# Reading a nanobody interface, swap by swap

The target is a universal stress protein family protein from Chitinophaga.

Target sequence: MKNILVPTDLSIRSLNYLHNLAERNDEVVSITLMHALRMPDSILDLWMFTKSGRHHTLVTGDFREACEVMKNKYAKTIREIKVEFFYGSTTPALRNFLKAHEIHEVAMPQSLVYQCPGSESYNPEKLLKKCRLPIRELIIHTPKQTAPSATSIAELLVLQN

Starting nanobody, numbered sequentially like the target: DVQLVESGGGVVQPGGSLRLSCVASGYPFSKLIFGWYRQAPGKEREKVAHILIYGEAYYADSAKGRFTISRDESKNTVYLQMNSLRPEDTAAYYCRAINPETREGYWGQGTLVTVSS

In silico complex, binder last:
């Protein structure tokens, strides 16, 4: 089963590109949504003294629900949707991530304005373009370039066209 | 509950080499960040190196070019290869693990490295 990586800023609007992916695959796929995080020394030192248990606070309940909705909408094509964090910032580390998660292909959202939900979040576009895997571009089939992408689950279901 | 067991410390002459090992258990190894720290007598504990989940390694200035941190997923083990050892490298060396999801940190009991002139 093909495992396709799609980078995400963890917004519901980033899932709009999954309509295009599901409609253009002729086989059942698994999707890995990757969110990239820098891990500088200052962050690791801070974590030594911080007692916060705020793991996965970047993944909202609405985002998890939206992933489930998309999986159910495209159940014939999408076997699963997983969210994985890439803790790193180098090409060799990205290649290790791709191998560890058995990624076969990268699908890059075209024209996604990346909004970073955390202070160490970043857009991994430059790193992903250096990977040695096939890269496909994902689009949103909207008739207007200024039309906003879906920001709610209900809008996500409507904007597939 | 992460448990860390260090080994490989000992006495070595200046210019010599040692490889420290840290075996982790109690949590999936592939989800942890690891580091090596050291504390010389009368000094504060300092970072020597750390390695991220997907293999990015970072070194203190005192270790660059002489020490190499690595991780072996098949053995649940983190290594510190120490080459060109100097008397000022004499310290207790500690393995550390950090869970980036919970931000919890864990320490081993330490292994002693003595570089005698």
């Amino acid at each position: 089963m093909k495992n396709i990586l799609v980078p995400t800023d963890l917004s519901i609007r980033s899932l709009n590109y999954l309509h295009n992916l599901a409609e253009r695959n002729d086989e059942v796929v698994s999707i890995t949504l990757m969110h990239a995080l820098r891990m500088p020394d200052s962050i690791l030192d801070l974590w030594m003294f911080t007692k916060s248990g705020r793991h996965h606070t970047l993944v909202t309940g609405d985002f998890r629900e939206a992933c489930e909705v998309m999986k159910n909408k495209y159940a014939k094509t999408i076997r699963e949707i997983k969210v994985e964090f890439f803790y790193g910032s180098t090409t060799p580390a990205l290649r290790n991530f791709l191998k560890a998660h058995e990624i076969h292909e990268v699908a890059m959202p075209q024209s996604l304005v990346y909004q970073c939900p955390g202070s160490e979040s970043y857009n991994p576009e430059k790193l992903l373009k250096k990977c040695r895997l096939p890269i496909r571009e994902l689009i949103i089939h909207t008739p207007k370039q200024t039309a906003p992408s879906a920001t709610s689950i209900a809008e996500l279901l409507v904007l597939q066209n | 509950d992460v448990q860390l067991v260090e080994s490989g410390g000992g006495v070595v002459q200046p210019g010599g080499s040692l490889r420290l090992s840290c075996v982790a258990s109690g949590y999936p190894f592939s989800k942890l960040i690891f580091g090596w720290y050291r504390q010389a007598p009368g000094k504060e504990r300092e970072k020597v190196a750390h390695i991220l989940i997907y293999g990015e390694a970072y070194y203190a200035d005192s270790a660059k070019g002489r020490f190499t941190i690595s991780r072996d997923e098949s053995k649940n083990t983190v290594y510190l290869q120490m080459n060109s050892l100097r008397p000022e490298d004499t310290a207790a060396y500690y393995c550390r693990a950090i869970n980036p999801e919970t931000r919890e940190g864990y320490w081993g009991q330490g292994t002693l490295v003595t570089v005698s002139s």

Every structure and effect here is computed, drawn from comparing predicted interfaces rather than from measurement.

## 1. Y54V+E56N

In the binder's CDR2, Tyr54 rests against target Phe86, Ala93, Asn96 and Phe97 and hydrogen-bonds to Asn96 and His101. Glu56 hydrogen-bonds to the target's loop at Ser89 and Thr90. Does Y54V+E56N leave the target held more firmly than the starting design does?

No, far less firmly by prediction, and no reliable pose emerges. Both side chains get shorter and may fall short of their partners, but we cannot divide the blame.

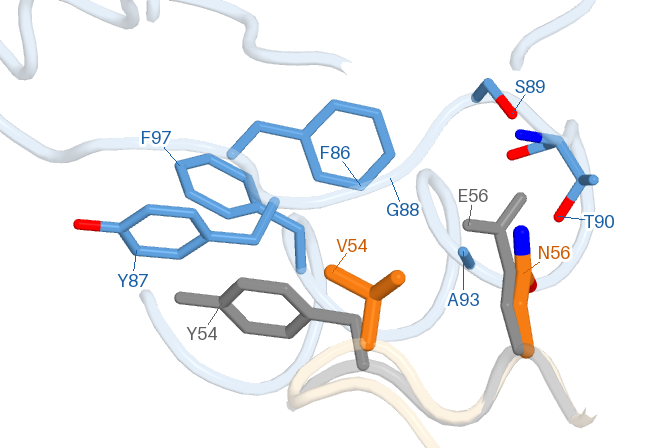
Y54V+E56N laid onto the earlier pose near target Phe86, Ser89, Thr90 and Phe97, with old side chains gray, new ones orange and target residues blue. Only one of the repeated predictions is pictured each time, with dashes for its possible hydrogen bonds; the text goes by what most predictions agree on, which may be fewer bonds.

## 2. I53P

Ile53, also in CDR2, leans on Tyr87 in a target strand. Is I53P likely to strengthen binding?

Yes, likely, and this mutant becomes the running best. Proline keeps the Tyr87 contact, so the contacts don't explain the gain; its ring may steady the loop in a useful shape.

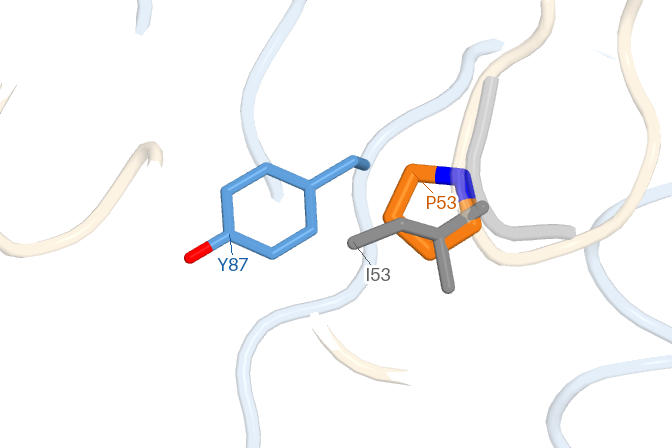
I53P beside target Tyr87.

## 3. Y54W+Y58D

Binder Tyr54 lies between the target's Phe86 strand and Phe97 helix, while Tyr58 only grazes target Ser89. Does Y54W+Y58D affect binding?

It seems to: predicted binding weakens sharply, with no trustworthy pose. Tryptophan is aromatic but bulkier and lacks the hydroxyl, though the new charge at 58 could also be responsible.

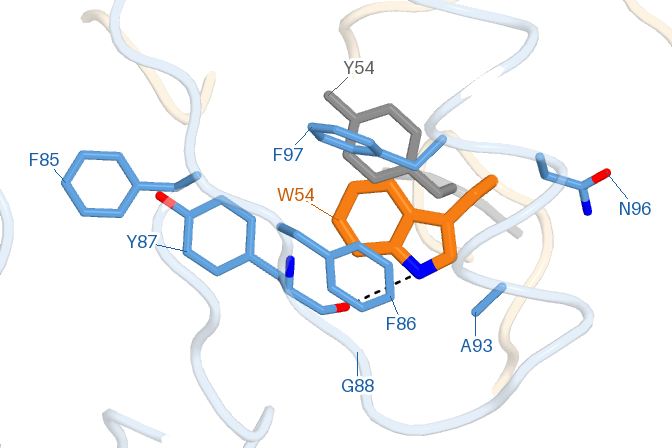
Y54W near target Phe86, Asn96 and Phe97.

## 4. R96Y

In CDR3, Arg96 touches target Met48 and hydrogen-bonds to the backbone of target Leu44. Would R96Y grip more firmly than the running best?

No, less firmly in the prediction. The pose shifts, the tyrosine meets target Leu46, and binder Lys47 loses its salt bridge to target Asp41. In these surroundings, the ring apparently fits only by displacing other contacts.

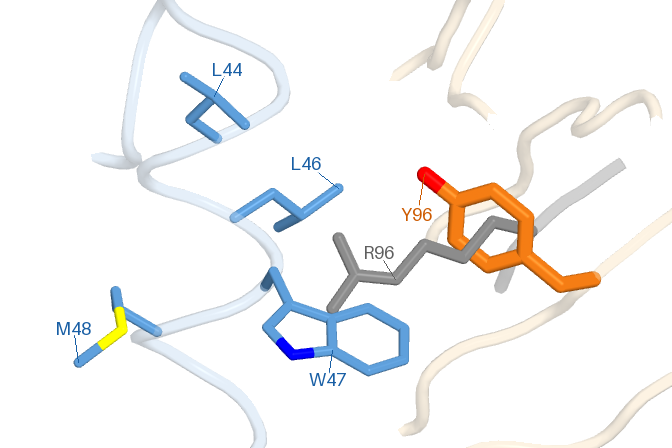
R96Y with target Leu44, Leu46, Trp47 and Met48.

## 5. P53I+P100M

Binder Pro53 contacts target Tyr87, and Pro100 in CDR3 contacts both Trp47 and Tyr87. Should we expect P53I+P100M to strengthen binding?

No, it probably weakens it. Both new residues keep those partners, but binder Arg103 leaves target His56. Undoing the earlier proline gain could be enough, so we learn little about methionine.

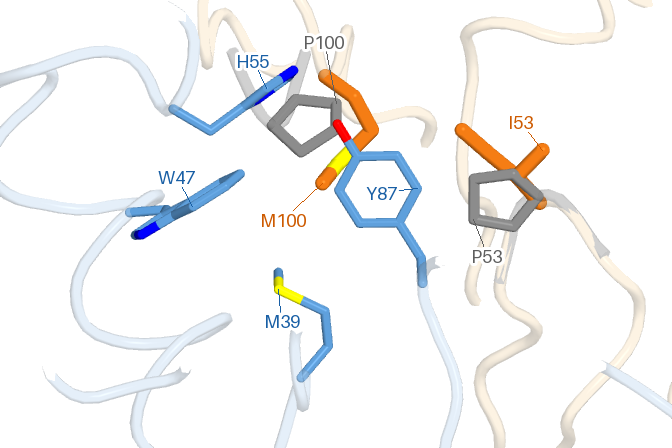
P53I+P100M near target Trp47 and Tyr87.

## 6. L52Y+R103E

Leu52 in CDR2 sits against target Met39, and Arg103 in CDR3 lies on target Trp47 and His56. Does L52Y+R103E make a difference?

Apparently so: modelled binding is much weaker. Tyr52 still reaches Met39 and Glu103 touches target Gly53, but the pose moves and binder Glu56 loses its hydrogen bond to Ser89. Added bulk, reversed charge or both could be the cause.

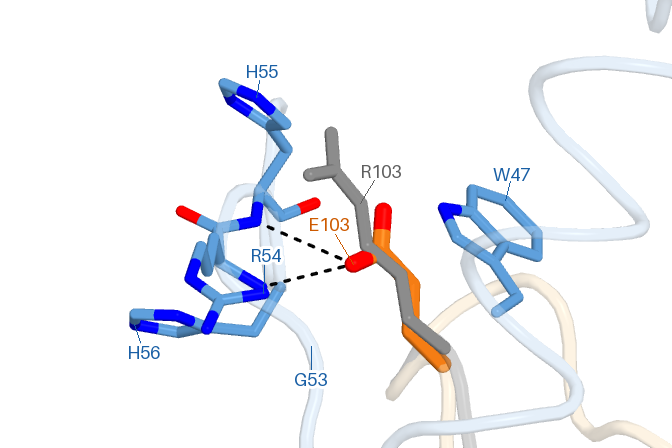
R103E near target Trp47, Gly53 and His56.

## 7. Y54Q

Binder Tyr54 offers the target both a ring, against Phe86 and Phe97, and a hydrogen bond to His101. Does Y54Q alone hold the target more firmly?

No, the predicted hold is far weaker, and no dependable pose appears. Glutamine can hydrogen-bond but has no broad, flat face, suggesting that polarity alone cannot satisfy this site.

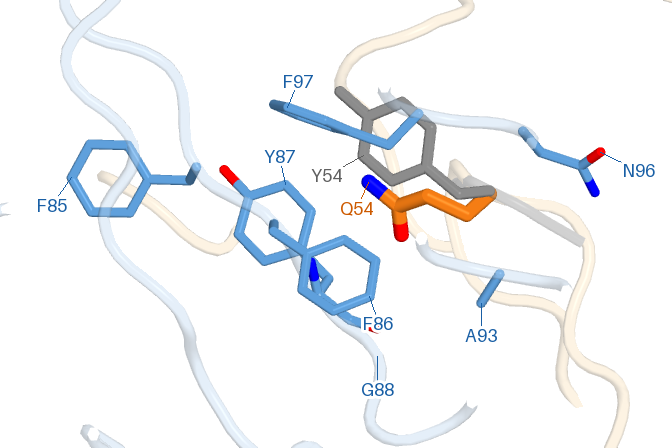
Y54Q near target Phe86, Asn96 and Phe97.

## 8. E56G+R103K

Binder Glu56 accepts hydrogen bonds from the target's Ser89–Thr90 loop, and Arg103 covers target Trp47 and His56. Is E56G+R103K likely to help?

No, it probably weakens binding greatly, and the pose is left uncertain. Glycine removes the carboxylate, while lysine keeps the charge but loses arginine's flat end group. Either loss might matter.

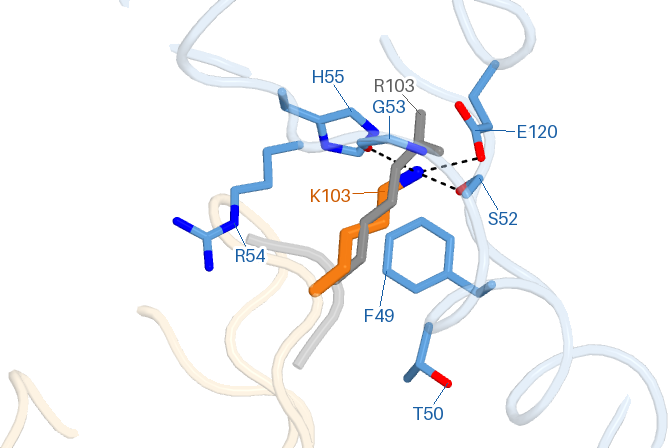
R103K near target Gly53, Arg54 and His55.

## 9. G55P

Gly55 in CDR2 has no lasting contact with the target. Does G55P affect binding?

It seems to: predicted binding drops steeply. Proline makes no steady contact either, yet binder Tyr54 loses target Ala93 and picks up Tyr87, while Leu52 leaves target Met39. The loop may need a backbone shape here that proline forbids.

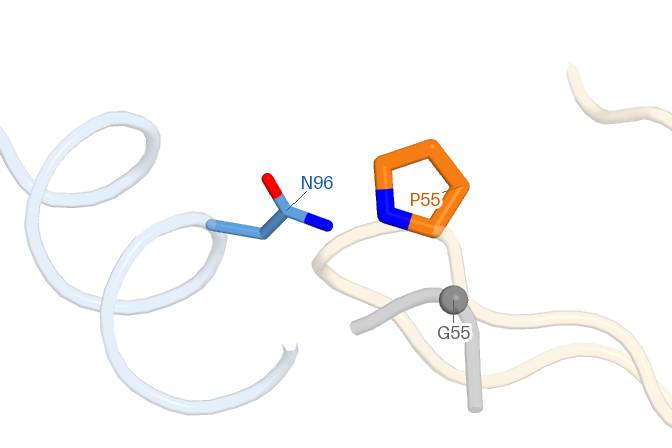
G55P near target Asn96.

## 10. E104G

Glu104 in CDR3 also lacks a steady partner on the target. Does E104G give a firmer hold than the running best?

No, about as firm by prediction, and the swap is not kept. Glycine merely brushes target Gly53, so the glutamate was probably contributing little.

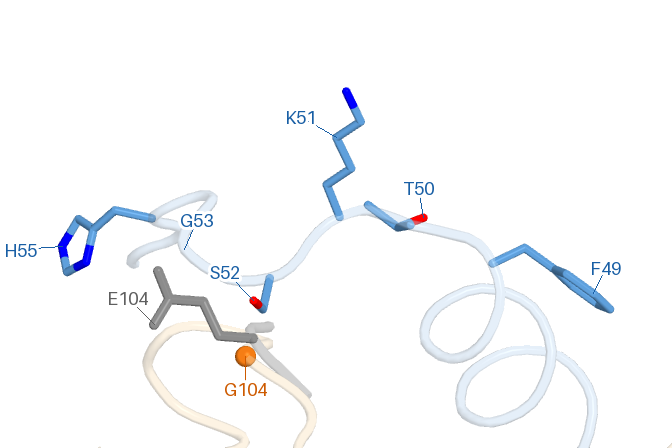
E104G near target Gly53.

## 11. I33L+L52V

Ile33 in CDR1 touches target Met39 and Leu44, and binder Leu52 shares Met39. Is I33L+L52V likely to improve binding?

No, it probably makes it much worse, and no convincing pose is found. Both swaps stay hydrophobic, which suggests that branching or length matters at one or both positions.

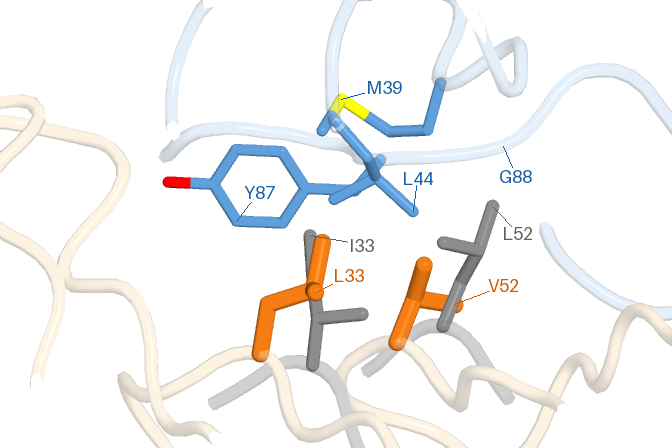
I33L+L52V near target Met39 and Leu44.

## 12. Y54Q+G55S

Binder Tyr54 nestles among target Phe86, Asn96 and Phe97, while Gly55 has no regular partner. Does Y54Q+G55S change binding?

It appears to: computed binding falls heavily, without a credible pose. Y54Q did that alone, so we can say only that serine fails to rescue it.

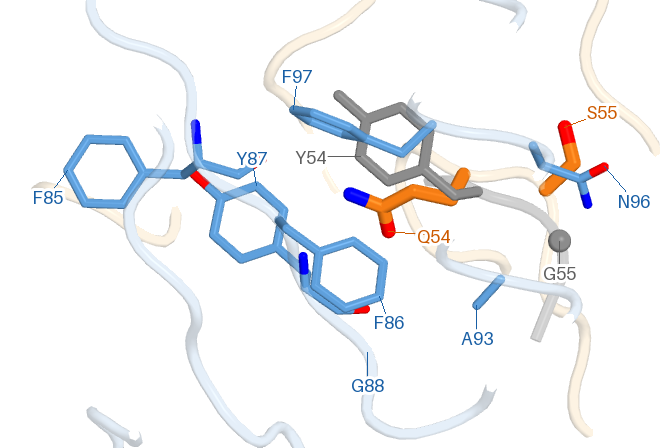
Y54Q+G55S near target Phe86, Asn96 and Phe97.

## 13. G105L

Gly105 in CDR3 makes no consistent target contact. Would G105L hold on more firmly?

No, just about as firmly in the prediction, so the running best stands. Leucine reaches target Met48, and binder His50 gains contact with target Asp41. Extra contacts evidently need not bring a net gain.

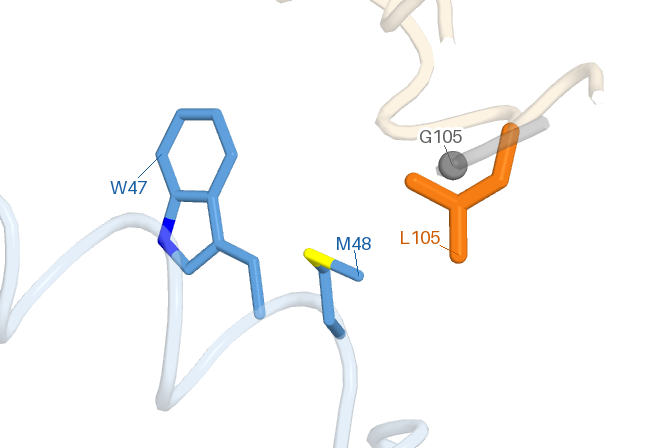
G105L beside target Trp47 and Met48.

## 14. R96Y+P100V

Binder Arg96 engages target Met48 and the Leu44 backbone, while Pro100 touches target Trp47 and Tyr87. Is R96Y+P100V likely to strengthen binding?

Yes, by a large predicted margin, and both swaps join I53P in the running best. Tyr96 lies on Met48 and Val100 on Tyr87. Binder Tyr37 gains target Phe49, Ile98 gains Met48, and Lys31 forms a salt bridge with target Glu84, although Ile33 slips away from Leu44.

Recall that R96Y alone fared worse. Replacing proline may let CDR3 seat the ring on this hydrophobic helix, but P100V was never tried alone, so the credit belongs to the pair.

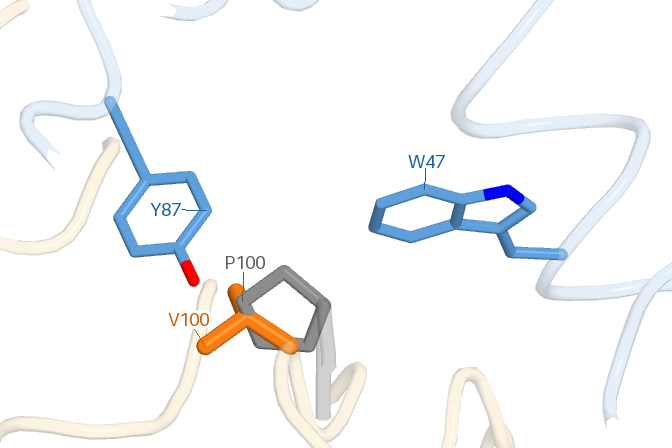
P100V beside target Trp47 and Tyr87.

## 15. Y106R

Tyr106 in CDR3 only skims target Met48. Does Y106R affect binding?

It doesn't appear to in the prediction, and it is not adopted. Arginine skims Met48 too, and binder Arg103 loses a backbone hydrogen bond to target Arg54. This position seems too peripheral to matter much.

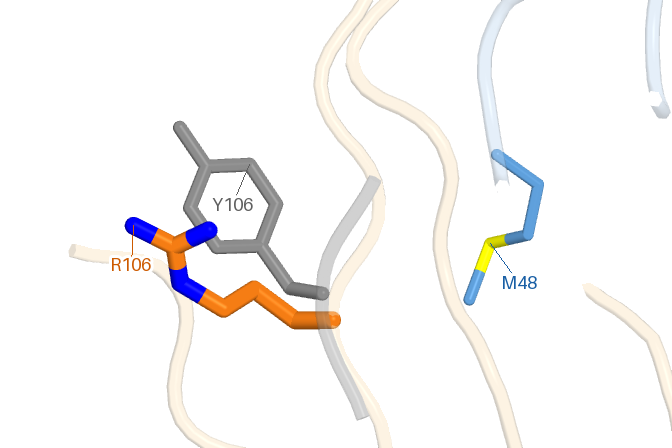
Y106R near target Met48.

## 16. L52F

Binder Leu52 still rests on Met39, in a target loop. Does L52F bind more firmly than the running best?

No, far less firmly as modelled. Phenylalanine adds target Pro40, but the pose shifts, separating binder Tyr37 from Phe49, Glu56 from its Ser89 hydrogen bond, and Ile98 from Met48. As perhaps with tyrosine earlier, a ring seems too large here.

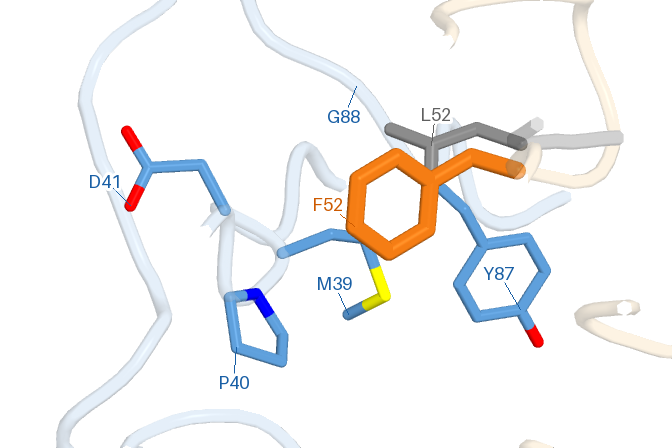
L52F with target Met39 and Pro40.

## 17. I33W

Binder Ile33 now sits only lightly against target Met39 and Leu44. Is I33W likely to tighten binding?

No, it probably loosens it greatly. Tryptophan contacts Met39, Leu44 and Trp47, but binder Arg103 and Glu104 lose their contacts with target Arg54, and Trp107 leaves Met48. Filling this space may wedge CDR3 out of place.

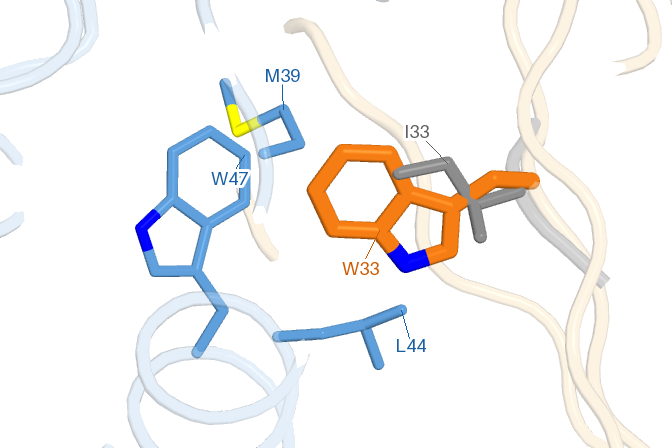
I33W with target Met39, Leu44 and Trp47.

## 18. Y54K+V100L

Binder Tyr54 remains against target Phe86, Phe97 and His101, and Val100 against target Tyr87. Does Y54K+V100L alter binding?

It seems to: predicted binding is far weaker, with no settled pose. Lysine brings a charge to a largely hydrophobic site and loses the ring, though the longer leucine may also contribute.

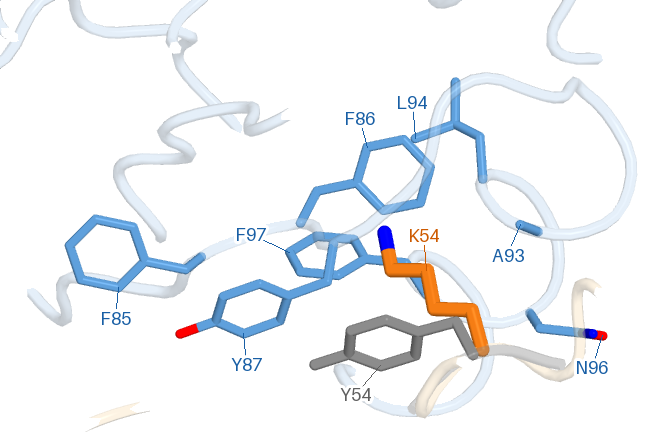
Y54K laid onto the earlier pose near target Phe86, Asn96 and Phe97.

## What does this target want?

The best design overall is I53P+R96Y+P100V, predicted to bind far better than the start, with a confidently modelled interface.

Final sequence: DVQLVESGGGVVQPGGSLRLSCVASGYPFSKLIFGWYRQAPGKEREKVAHILPYGEAYYADSAKGRFTISRDESKNTVYLQMNSLRPEDTAAYYCYAINVETREGYWGQGTLVTVSS

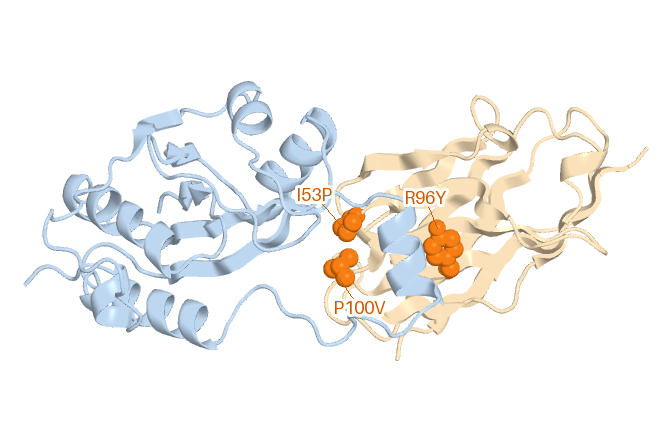
The final complex, with the target pale blue, the binder pale orange and side chains that differ from the start as orange spheres.

In the binder's CDR2, the predictions favor Tyr54, whose ring and hydrogen bonds suit target Phe86, Asn96, Phe97 and His101; every mutant replacing it lost a reliable pose. They favor a rigid Pro53 against target Tyr87, a flexible Gly55, and a medium-sized Leu52 on target Met39. Glu56 suits the target's Ser89–Thr90 loop and Arg103 its Trp47, though neither was changed alone.

Along the target helix from Leu44 to Phe49, they favor hydrophobic cover from binder Tyr37, Tyr96, Ile98 and Trp107, with Tyr96 accompanied by Val100 on target Tyr87. Binder Lys31 and Lys47, both untested, pair with target Glu84 and with Asp41 and Asp45, respectively.

The predictions argue against large rings at binder positions 33 and 52 and against proline at 55, while the swaps tried at 104 to 106 made little difference. Above all, they favor side chains that fit without displacing their neighbours.